# Shaping a minibinder for a grass Ariadne domain protein

The target is an Ariadne domain-containing protein from the grass family, Poaceae, and may be just one domain of it. The site is a largely helical surface mixing aromatic, aliphatic and polar side chains, bordered by loops.

Target sequence: MRDGDWLTRAHQRLLVSRQVLSQSYAFAYYMFGGEVPTRPQERASLAVARNLFEDQQERLERHVEHLSKVLTADVPVLPEPEVVRAKQEAATLVKTVETLCGELYKCIQEELLTLLVEPMSIAAYRPDGPDRAKELAA

Starting minibinder, 75 residues: MSLQELLEELKEAFEDFVENNGDPEELKEKLKEVIEELEERAEEDPDDEELKQKVKALKALLKFFYFSPVYFFSQ

Modelled complex:
């Protein structure tokens, strides 16, 4: 079996997905890094959007890490049935990662671009991360 | 063209990108148009910190498409 084509392509997809994830954190820094809006509806909308985006980042990160583990096994030295399983698992994970990347961009389009248009105060920077935002939105 | 109209066009370009053929060049061009409009407005009102923050967020968003060839939207 020619392992180089599928393995090389999966590594390329992993690299791209890590770049997407990395840029998503840069985007979140600027999108969510200002002052918290004082009006309750604006604050709640921003908190919901932040939670949705961070949940998608977390989902993408978990699957990217899983794909990394599948691809860092000693695939070329595995028995043939194990190579076939690794190839199938990698293909499934690549498809899932691609879907999650698409959902991340969809979240930006559906939830975050509208907030960029509306006249609202910039939220205060919160270094506590995603778990804090979920507590505020409860 | 108003900012809201530009953002609606960007939103449609995102939707086409995600759901159809995933050509990042069209999306990048729309994003650049929005950034340019917002930068012009920021120059006219340098004290508008909210607008400056929005420009930074959009520039960071544009980087998604310059550093990440997007295979992920072909499905």
């Amino acid at each position: 079996m020619r392992d180089g084509d599928w393995l090389t392509r999966a590594h390329q997809r992993l690299l791209v997905s890590r770049q997407v994830l990395s840029q998503s954190y840069a985007f979140a820094y600027y999108m969510f890094g200002g002052e918290v809006p004082t009006r309750p509806q604006e604050r709640a909308s921003l908190a919901v959007a932040r939670n949705l985006f961070e949940d998608q980042q977390e989902r993408l990160e978990r699957h990217v890490e899983h794909l990394s583990k599948v691809l860092t096994a000693d695939v070329p030295v595995l028995p043939e049935p194990e190579v076939v399983r690794a190839k199938q698992e990698a293909a499934t994970l690549v498809k899932t990662v691609e879907t999650l990347c698409g959902e991340l961009y969809k979240c930006i389009q559906e939830e975050l671009l509208t907030l960029l248009v509306e006249p609202m105060s910039i939220a205060a920077y919160r270094p506590d991360g995603p778990d804090r935002a979920k507590e505020l939105a409860a | 063209m108003s900012l809201q109209e530009l953002l609606e066009e960007l939103k449609e370009a995102f939707e086409d990108f995600v759901e159809n053929n995933g050509d990042p060049e069209e999306l990048k061009e729309k994003l650049k148009e929005v950034i340019e409009e917002l930068e012009e407005r920021a120059e006219e009102d340098p004290d508008d910190e909210e607008l400056k923050q929005k420009v930074k967020a959009l520039k960071a968003l544009l980087k998604f498409f310059y550093f990440s060839p997007v295979y992920f939207f072909s499905q």

At the start, the binder's helix 3 lies against target F27, Y30, Y105, I108 and L116. Helix 1 meets target Q109, L113 and V117, and the tail loop reaches target V16 and C101.

All structures and effects here are predicted, and none comes from a binding measurement. Every mutation is in the binder, and each mutant is compared with the working design, the best so far.

## Mutant 1

Problem: What does K56->Y + L61->Y do in helix 3?

Solution: The mutant is expected to be a weaker binder and is dropped. Binder K56 rests on target Y30, and L61 on target F27 and I108. With both tyrosines, no reliable binding arrangement emerges. Position 61 may need a purely hydrophobic side chain of moderate size, though either mutation could be responsible.

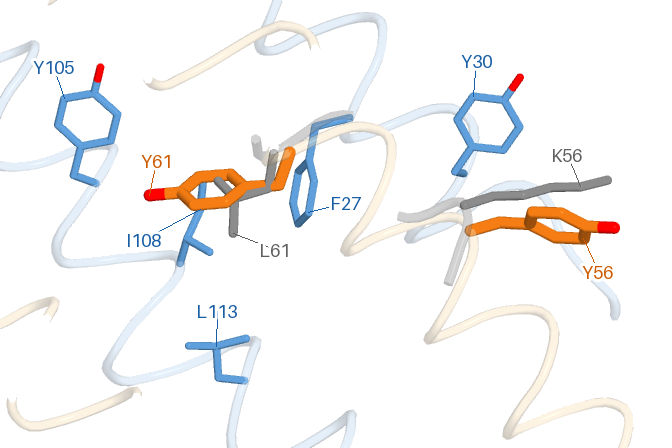
L61->Y and K56->Y near target F27, Y30 and I108, with old side chains gray, new ones orange and target residues blue. Only one of the repeated predictions is pictured each time, with dashes for its possible hydrogen bonds; the discussion ignores those that don't recur across predictions.

## Mutant 2

Problem: How does E15->K + Q53->R, in helices 1 and 3, fare?

Solution: A stronger binder is expected, and it becomes the working design. Binder Q53 hydrogen-bonds to the backbone of target Y30. Arginine keeps that bond, adds one to target M31's backbone and lies against target Y30, G33 and G34. Its reach and hydrogen-bond donors plausibly suit the exposed carbonyls where a helix ends. Meanwhile, binder K15 settles on target Q109 and binder K11 gains a salt bridge to target E118, so the credit cannot be divided.

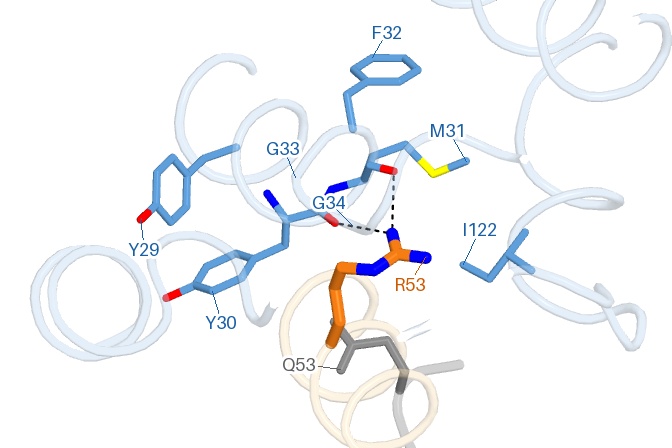
Q53->R beside target Y30, M31, G33 and G34.

## Mutant 3

Problem: What follows from R53->E + F72->W, in helix 3 and the tail?

Solution: This one is expected to bind more weakly and is set aside. Glutamate, which cannot donate hydrogen bonds to carbonyls, loses arginine's backbone bonds and only grazes target Y30. Binder W72 meets target V16 just as phenylalanine does, making position 53 the likelier cause.

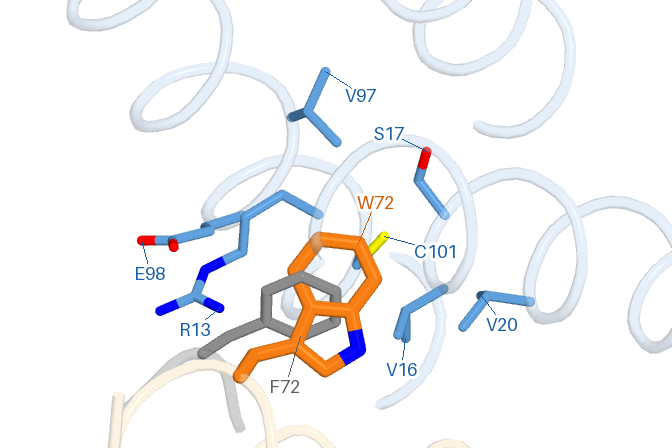
F72->W near target V16, E98 and C101.

## Mutant 4

Problem: What does A57->S do on its own in helix 3?

Solution: The prediction is a weaker binder, so alanine stays. Binder A57 nestles against target F27, Y30 and L116. Serine trades this packing for a hydrogen bond to target Y30's backbone, while binder R53 slips off target Y30 and G33. A small nonpolar group seems to suit these hydrophobic neighbours better.

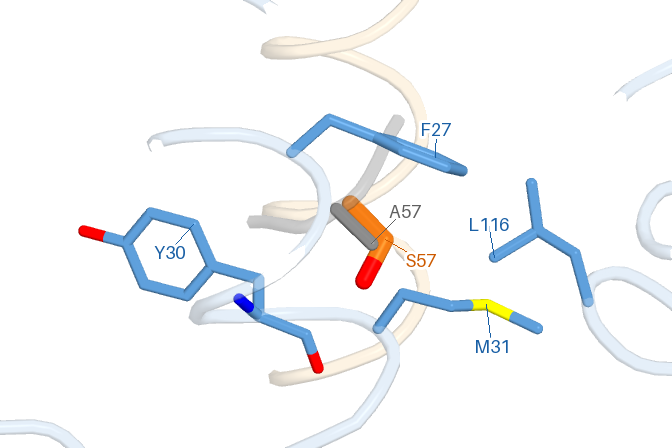
A57->S among target F27, Y30, M31 and L116.

## Mutant 5

Problem: How does R53->H + F67->L, in helix 3 and the following loop, compare?

Solution: Weaker binding is expected, and neither mutation is kept. Histidine bonds to the backbone of target Y30 and G34 but loses arginine's contacts with target M31 and G33. Binder L67 hardly reaches target Q19 and Q23, where phenylalanine rests. Either shorter side chain could account for the decline.

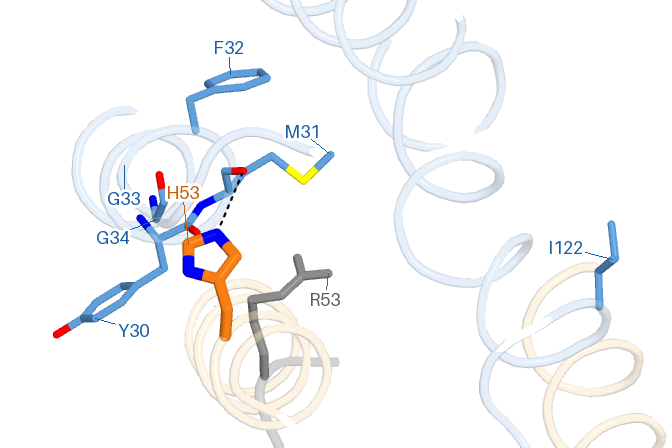
R53->H beside target Y30, M31, G33 and G34.

## Mutant 6

Problem: What comes of K15->T + K56->M + A57->F, across helices 1 and 3?

Solution: It is expected to be a far weaker binder and is discarded. Binder T15 nearly loses target Q109, M56 stays on target Y30, and F57 contacts target F27, M31 and L116. The binder shifts, breaking its K11 salt bridge and pulling its V18 off target Y105 and K106. A ring in place of alanine may force that movement.

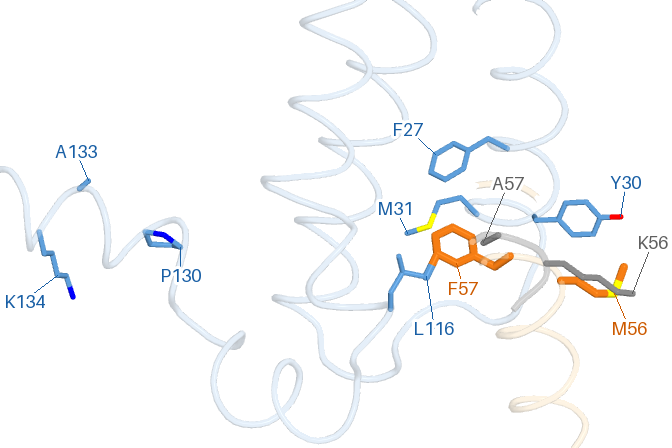
A57->F and K56->M near target F27, Y30, M31 and L116.

## Mutant 7

Problem: What is the effect of F17->L + A57->R, in helices 1 and 3?

Solution: The pair is expected to give a weaker binder and is not adopted. Leucine at 17 loses phenylalanine's contact with target Y105. Binder R57 bonds to target M31's backbone but gives up target F27 and Y30, and binder R53 also lets go of target Y30. The new bond apparently cannot repay these losses.

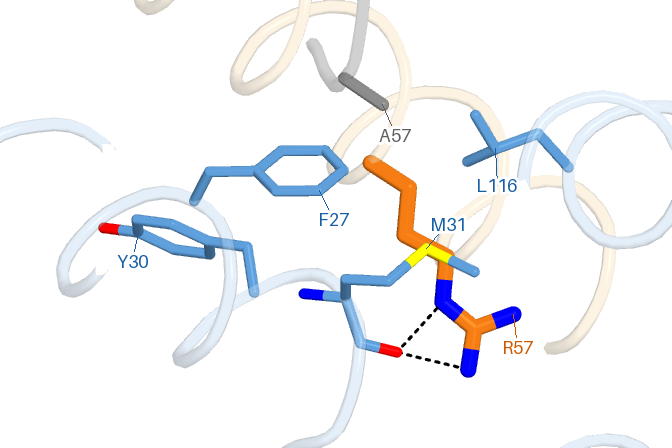
A57->R among target F27, Y30, M31 and L116.

## Mutant 8

Problem: Where does L7->M + K56->H + A57->I leave helices 1 and 3?

Solution: The mutant is predicted to bind more weakly, so the working design stands. Binder M7 and H56 retain target V117 and Y30, respectively, and I57 adds target M31 to alanine's partners. Yet binder R53 loses target Y30, and the K11 salt bridge disappears. Even hydrophobic bulk at 57 may disturb neighbouring contacts, although it is not tested alone here.

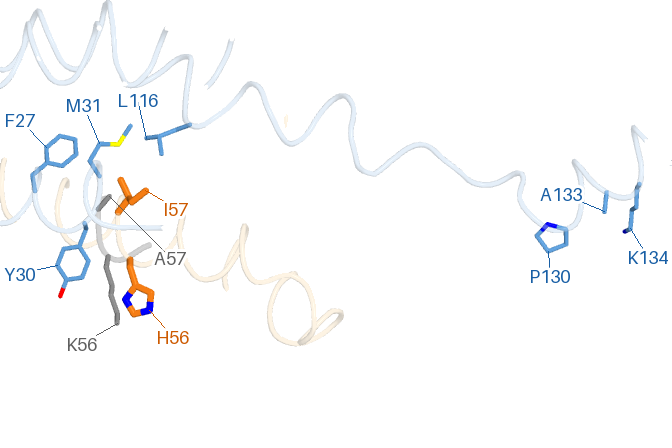
A57->I and K56->H near target F27, Y30, M31 and L116.

## Mutant 9

Problem: What does F65->L + F67->Y do around the end of helix 3?

Solution: Expected binding is about the same, and the mutant is not retained. Binder L65 still touches target Y105, and Y67 still covers target Q19 and Q23. Binder F64 gains contact with target L104 and a backbone hydrogen bond with target Y105, without evident benefit. Positions 65 and 67 appear to tolerate these conservative swaps.

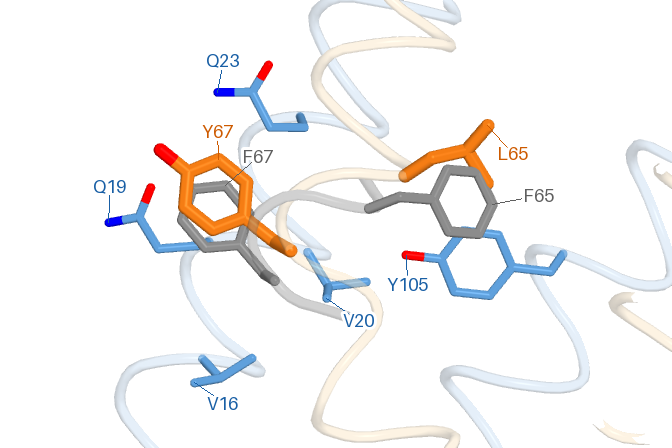
F67->Y and F65->L near target Q19, Q23 and Y105.

## Mutant 10

Problem: How does helix 3 respond to K54->L + K56->A + L61->N?

Solution: A much weaker binder is expected, and it is dropped. In the working design, these positions touch target L116, Y30 and the F27/I108 patch, respectively. The mutant has no dependable placement, so its contacts cannot be read. A polar amide facing that hydrophobic patch is a reasonable suspect.

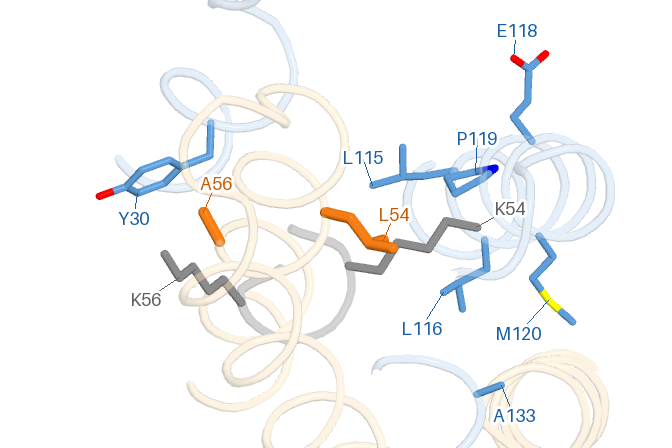
K54->L and K56->A near target Y30, L115 and L116.

## Mutant 11

Problem: What happens with K15->Q + A60->L, in helices 1 and 3?

Solution: Predicted binding is far weaker, and both mutations are left behind. Binder Q15 keeps target Q109, while L60 adds target Y30 to alanine's partners, target A26 and F27. Binder K11 loses target L113. These modest changes do not explain so large a fall, though leucine may crowd a close helix contact.

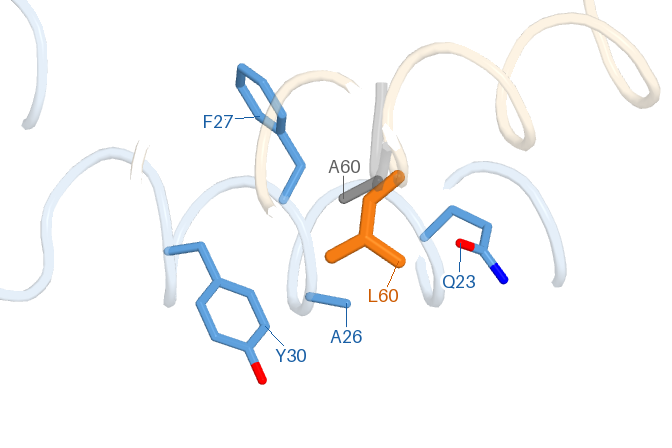
A60->L against target Q23, A26, F27 and Y30.

## Mutant 12

Problem: What does F64->L alone do in helix 3?

Solution: This mutant is expected to be a far stronger binder and becomes the working design. Binder F64 sits among target V20, Q23, S24, F27, Y105 and I108. Leucine gives up target F27 and I108, keeps the rest and gains a backbone hydrogen bond with target Y105. Binder F72 now reaches target V20 and Y105, and binder E19 no longer lies near the like-charged target E110. A smaller hydrophobic side chain probably lets the binder seat more comfortably.

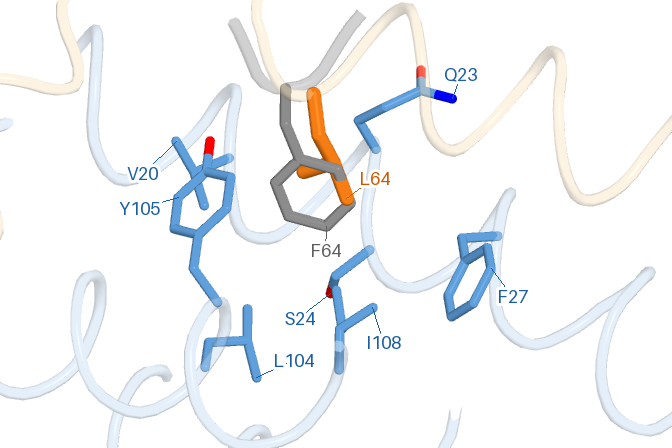
F64->L among target V20, Q23, S24, F27, Y105 and I108.

## Mutant 13

Problem: How does L7->K + L58->Y + L64->M, in helices 1 and 3, turn out?

Solution: The expectation is a stronger binder, and all three mutations carry forward. Binder K7 keeps leucine's contact with target V117 and adds a hydrogen bond to its backbone. Binder Y58 extends from target L116 onto V117, while binder K54 exchanges packing for a bond to target L116's backbone. Flexible M64 trades target V20 for I108. Any of these changes could contribute.

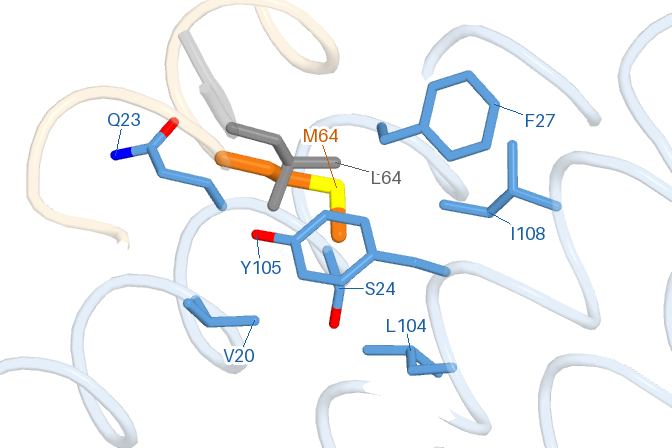
L64->M among target V20, Q23, S24, Y105 and I108.

## Mutant 14

Problem: What does M64->Y alone do in helix 3?

Solution: It is expected to be a far weaker binder, so methionine remains. Tyrosine keeps methionine's partners and adds target V20. However, binder F73 leaves target Y105, and binder E19 again approaches target E110. Together with mutant 12, this suggests that a rigid ring fits this pocket poorly despite touching more of it.

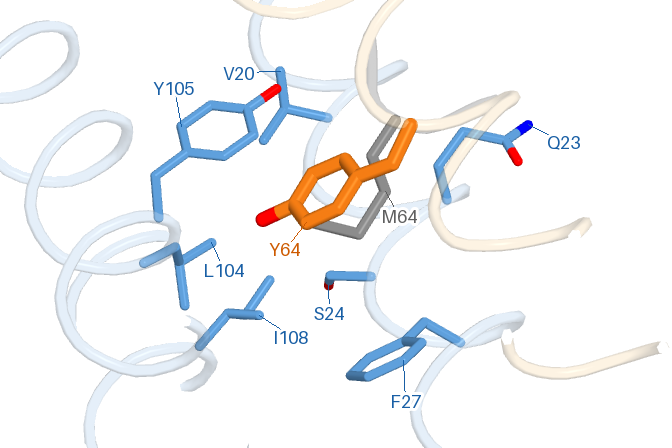
M64->Y among target V20, Q23, S24, Y105 and I108.

## Mutant 15

Problem: What does Y71->L do in the tail loop?

Solution: Little change in binding is predicted, and tyrosine stays. Binder Y71 has no lasting target contact in the working design, whereas L71 makes a backbone hydrogen bond with target R13. This side chain seems to contribute little.

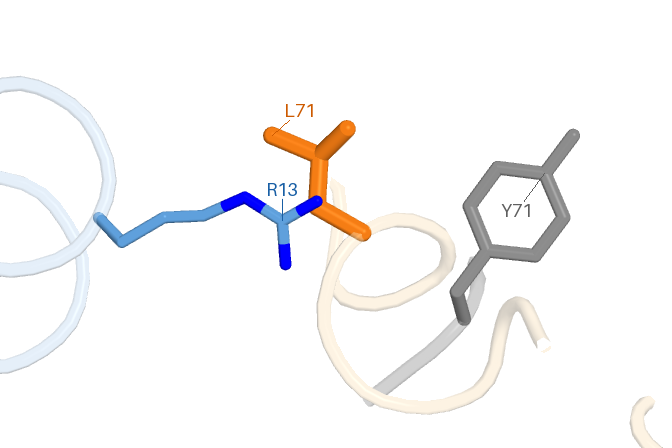
Y71->L beside target R13.

## Mutant 16

Problem: What results from E8->Q + A60->P + F67->L, spanning helix 1, helix 3 and the loop?

Solution: The mutant is expected to be a much weaker binder and is discarded. Binder Q8 removes a like-charge pairing with target E118, P60 adds target Q23, and L67 adds target V20. But binder F17 loses target Y105, and binder F72 loses target V16. Proline lacks the backbone hydrogen that a helix relies on, so distortion of helix 3 is a plausible cause.

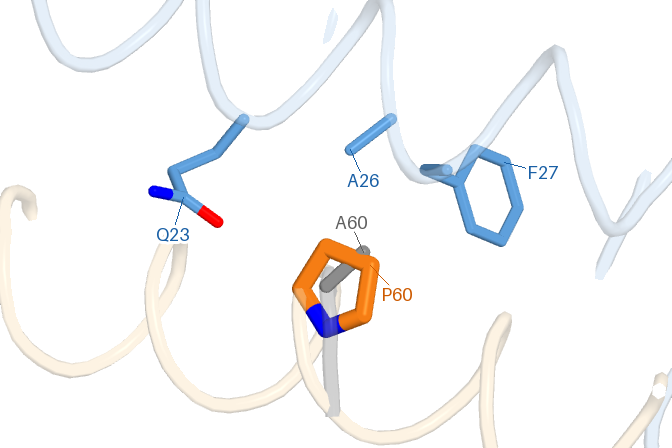
A60->P against target Q23, A26 and F27.

## Mutant 17

Problem: How does F14->I + A60->T, in helices 1 and 3, perform?

Solution: Far weaker binding is expected, leaving the working design unchanged. Isoleucine at 14 keeps target Q109 and L113 but loses I108, while binder T60 adds target Q23. Binder F73 leaves target G102 and Y105, and the K11 salt bridge breaks. Position 60 may have room only for alanine, though the lost ring at 14 could matter too.

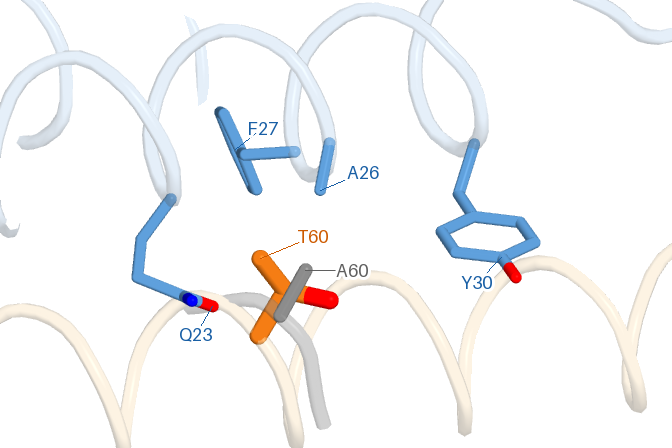
A60->T against target Q23, A26, F27 and Y30.

## Mutant 18

Problem: What does E8->Q + K11->Y + Y71->L do in helix 1 and the tail?

Solution: This combination is expected to be a weaker binder and is not kept. Binder Q8 sheds the like-charge pairing, but Y11 retains only target L113, losing target V117 and the salt bridge to E118. Binder R53 also loses its bonds to target Y30 and M31. Binder L71 rests on target R13, V16 and E98. Since that swap alone is neutral, suspicion falls on helix 1, particularly the missing lysine.

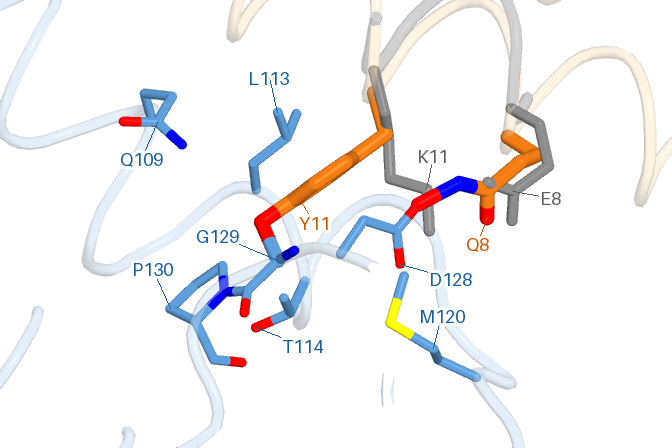
K11->Y and E8->Q near target Q109, L113 and T114.

## Mutant 19

Problem: What is the effect of L10->E + K11->E + L61->E, in helices 1 and 3?

Solution: A far weaker binder is expected, and it is dropped. No trustworthy complex is predicted. Binder L10 only brushes target V117 beforehand, but E11 would face the like-charged target E118, and E61 would press a charge against target F27 and I108. Either mismatch could be enough.

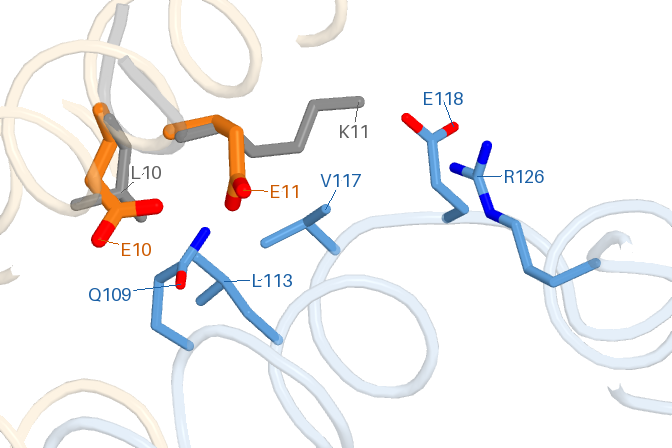
K11->E and L10->E near target L113, V117 and E118, with the mutant overlaid on the working design's pose.

## The resulting design

The best design is mutant 13, which differs from the start by L7->K + E15->K + Q53->R + L58->Y + F64->M. It is expected to be a far stronger binder than the start, and its interface is predicted with confidence.

Final sequence: MSLQELKEELKEAFKDFVENNGDPEELKEKLKEVIEELEERAEEDPDDEELKRKVKAYKALLKMFYFSPVYFFSQ

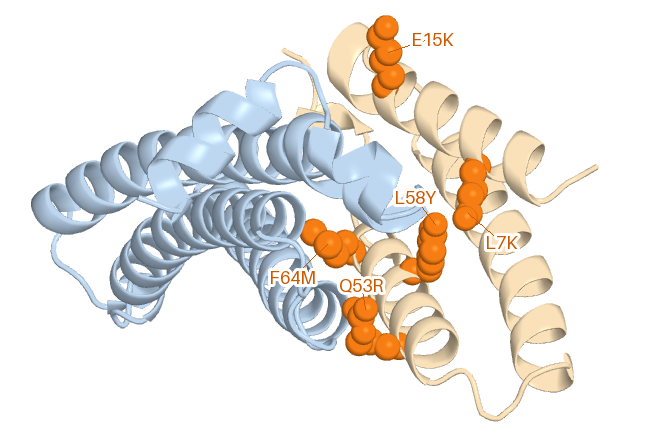
The final complex, with the target pale blue, the binder pale orange and side chains that differ from the start as orange spheres.

## What this target wants

The predictions favor a closely fitted hydrophobic face on helix 3. The clearest preference is at binder position 64, where leucine or methionine suits the pocket by target S24 and Y105 better than an aromatic ring. They also favor alanine at binder 57 and 60, against target F27, and leucine at 61, against target F27 and I108. Every mutant altering these three positions is predicted to bind more weakly, though only A57->S is tested alone.

Around this core, the predictions favor long basic side chains: binder R53 at the backbone of target Y30 and M31, K11 beside target E118, and K7 at target V117. Aromatic binder residues complete the interface, with F14 on target I108 and L113, F17 and F73 on target Y105, Y58 on target L116 and V117, and F72 on target V16 and V20. Support for these comes from contacts and combined mutations. Binder positions 65, 67 and 71 allow some variation.

The predictions argue against bulk at binder 57 and 60, proline within helix 3, polar groups at 61, rings at 64 and acids at 11 or 53. An added contact is of little use when it displaces the ones around it.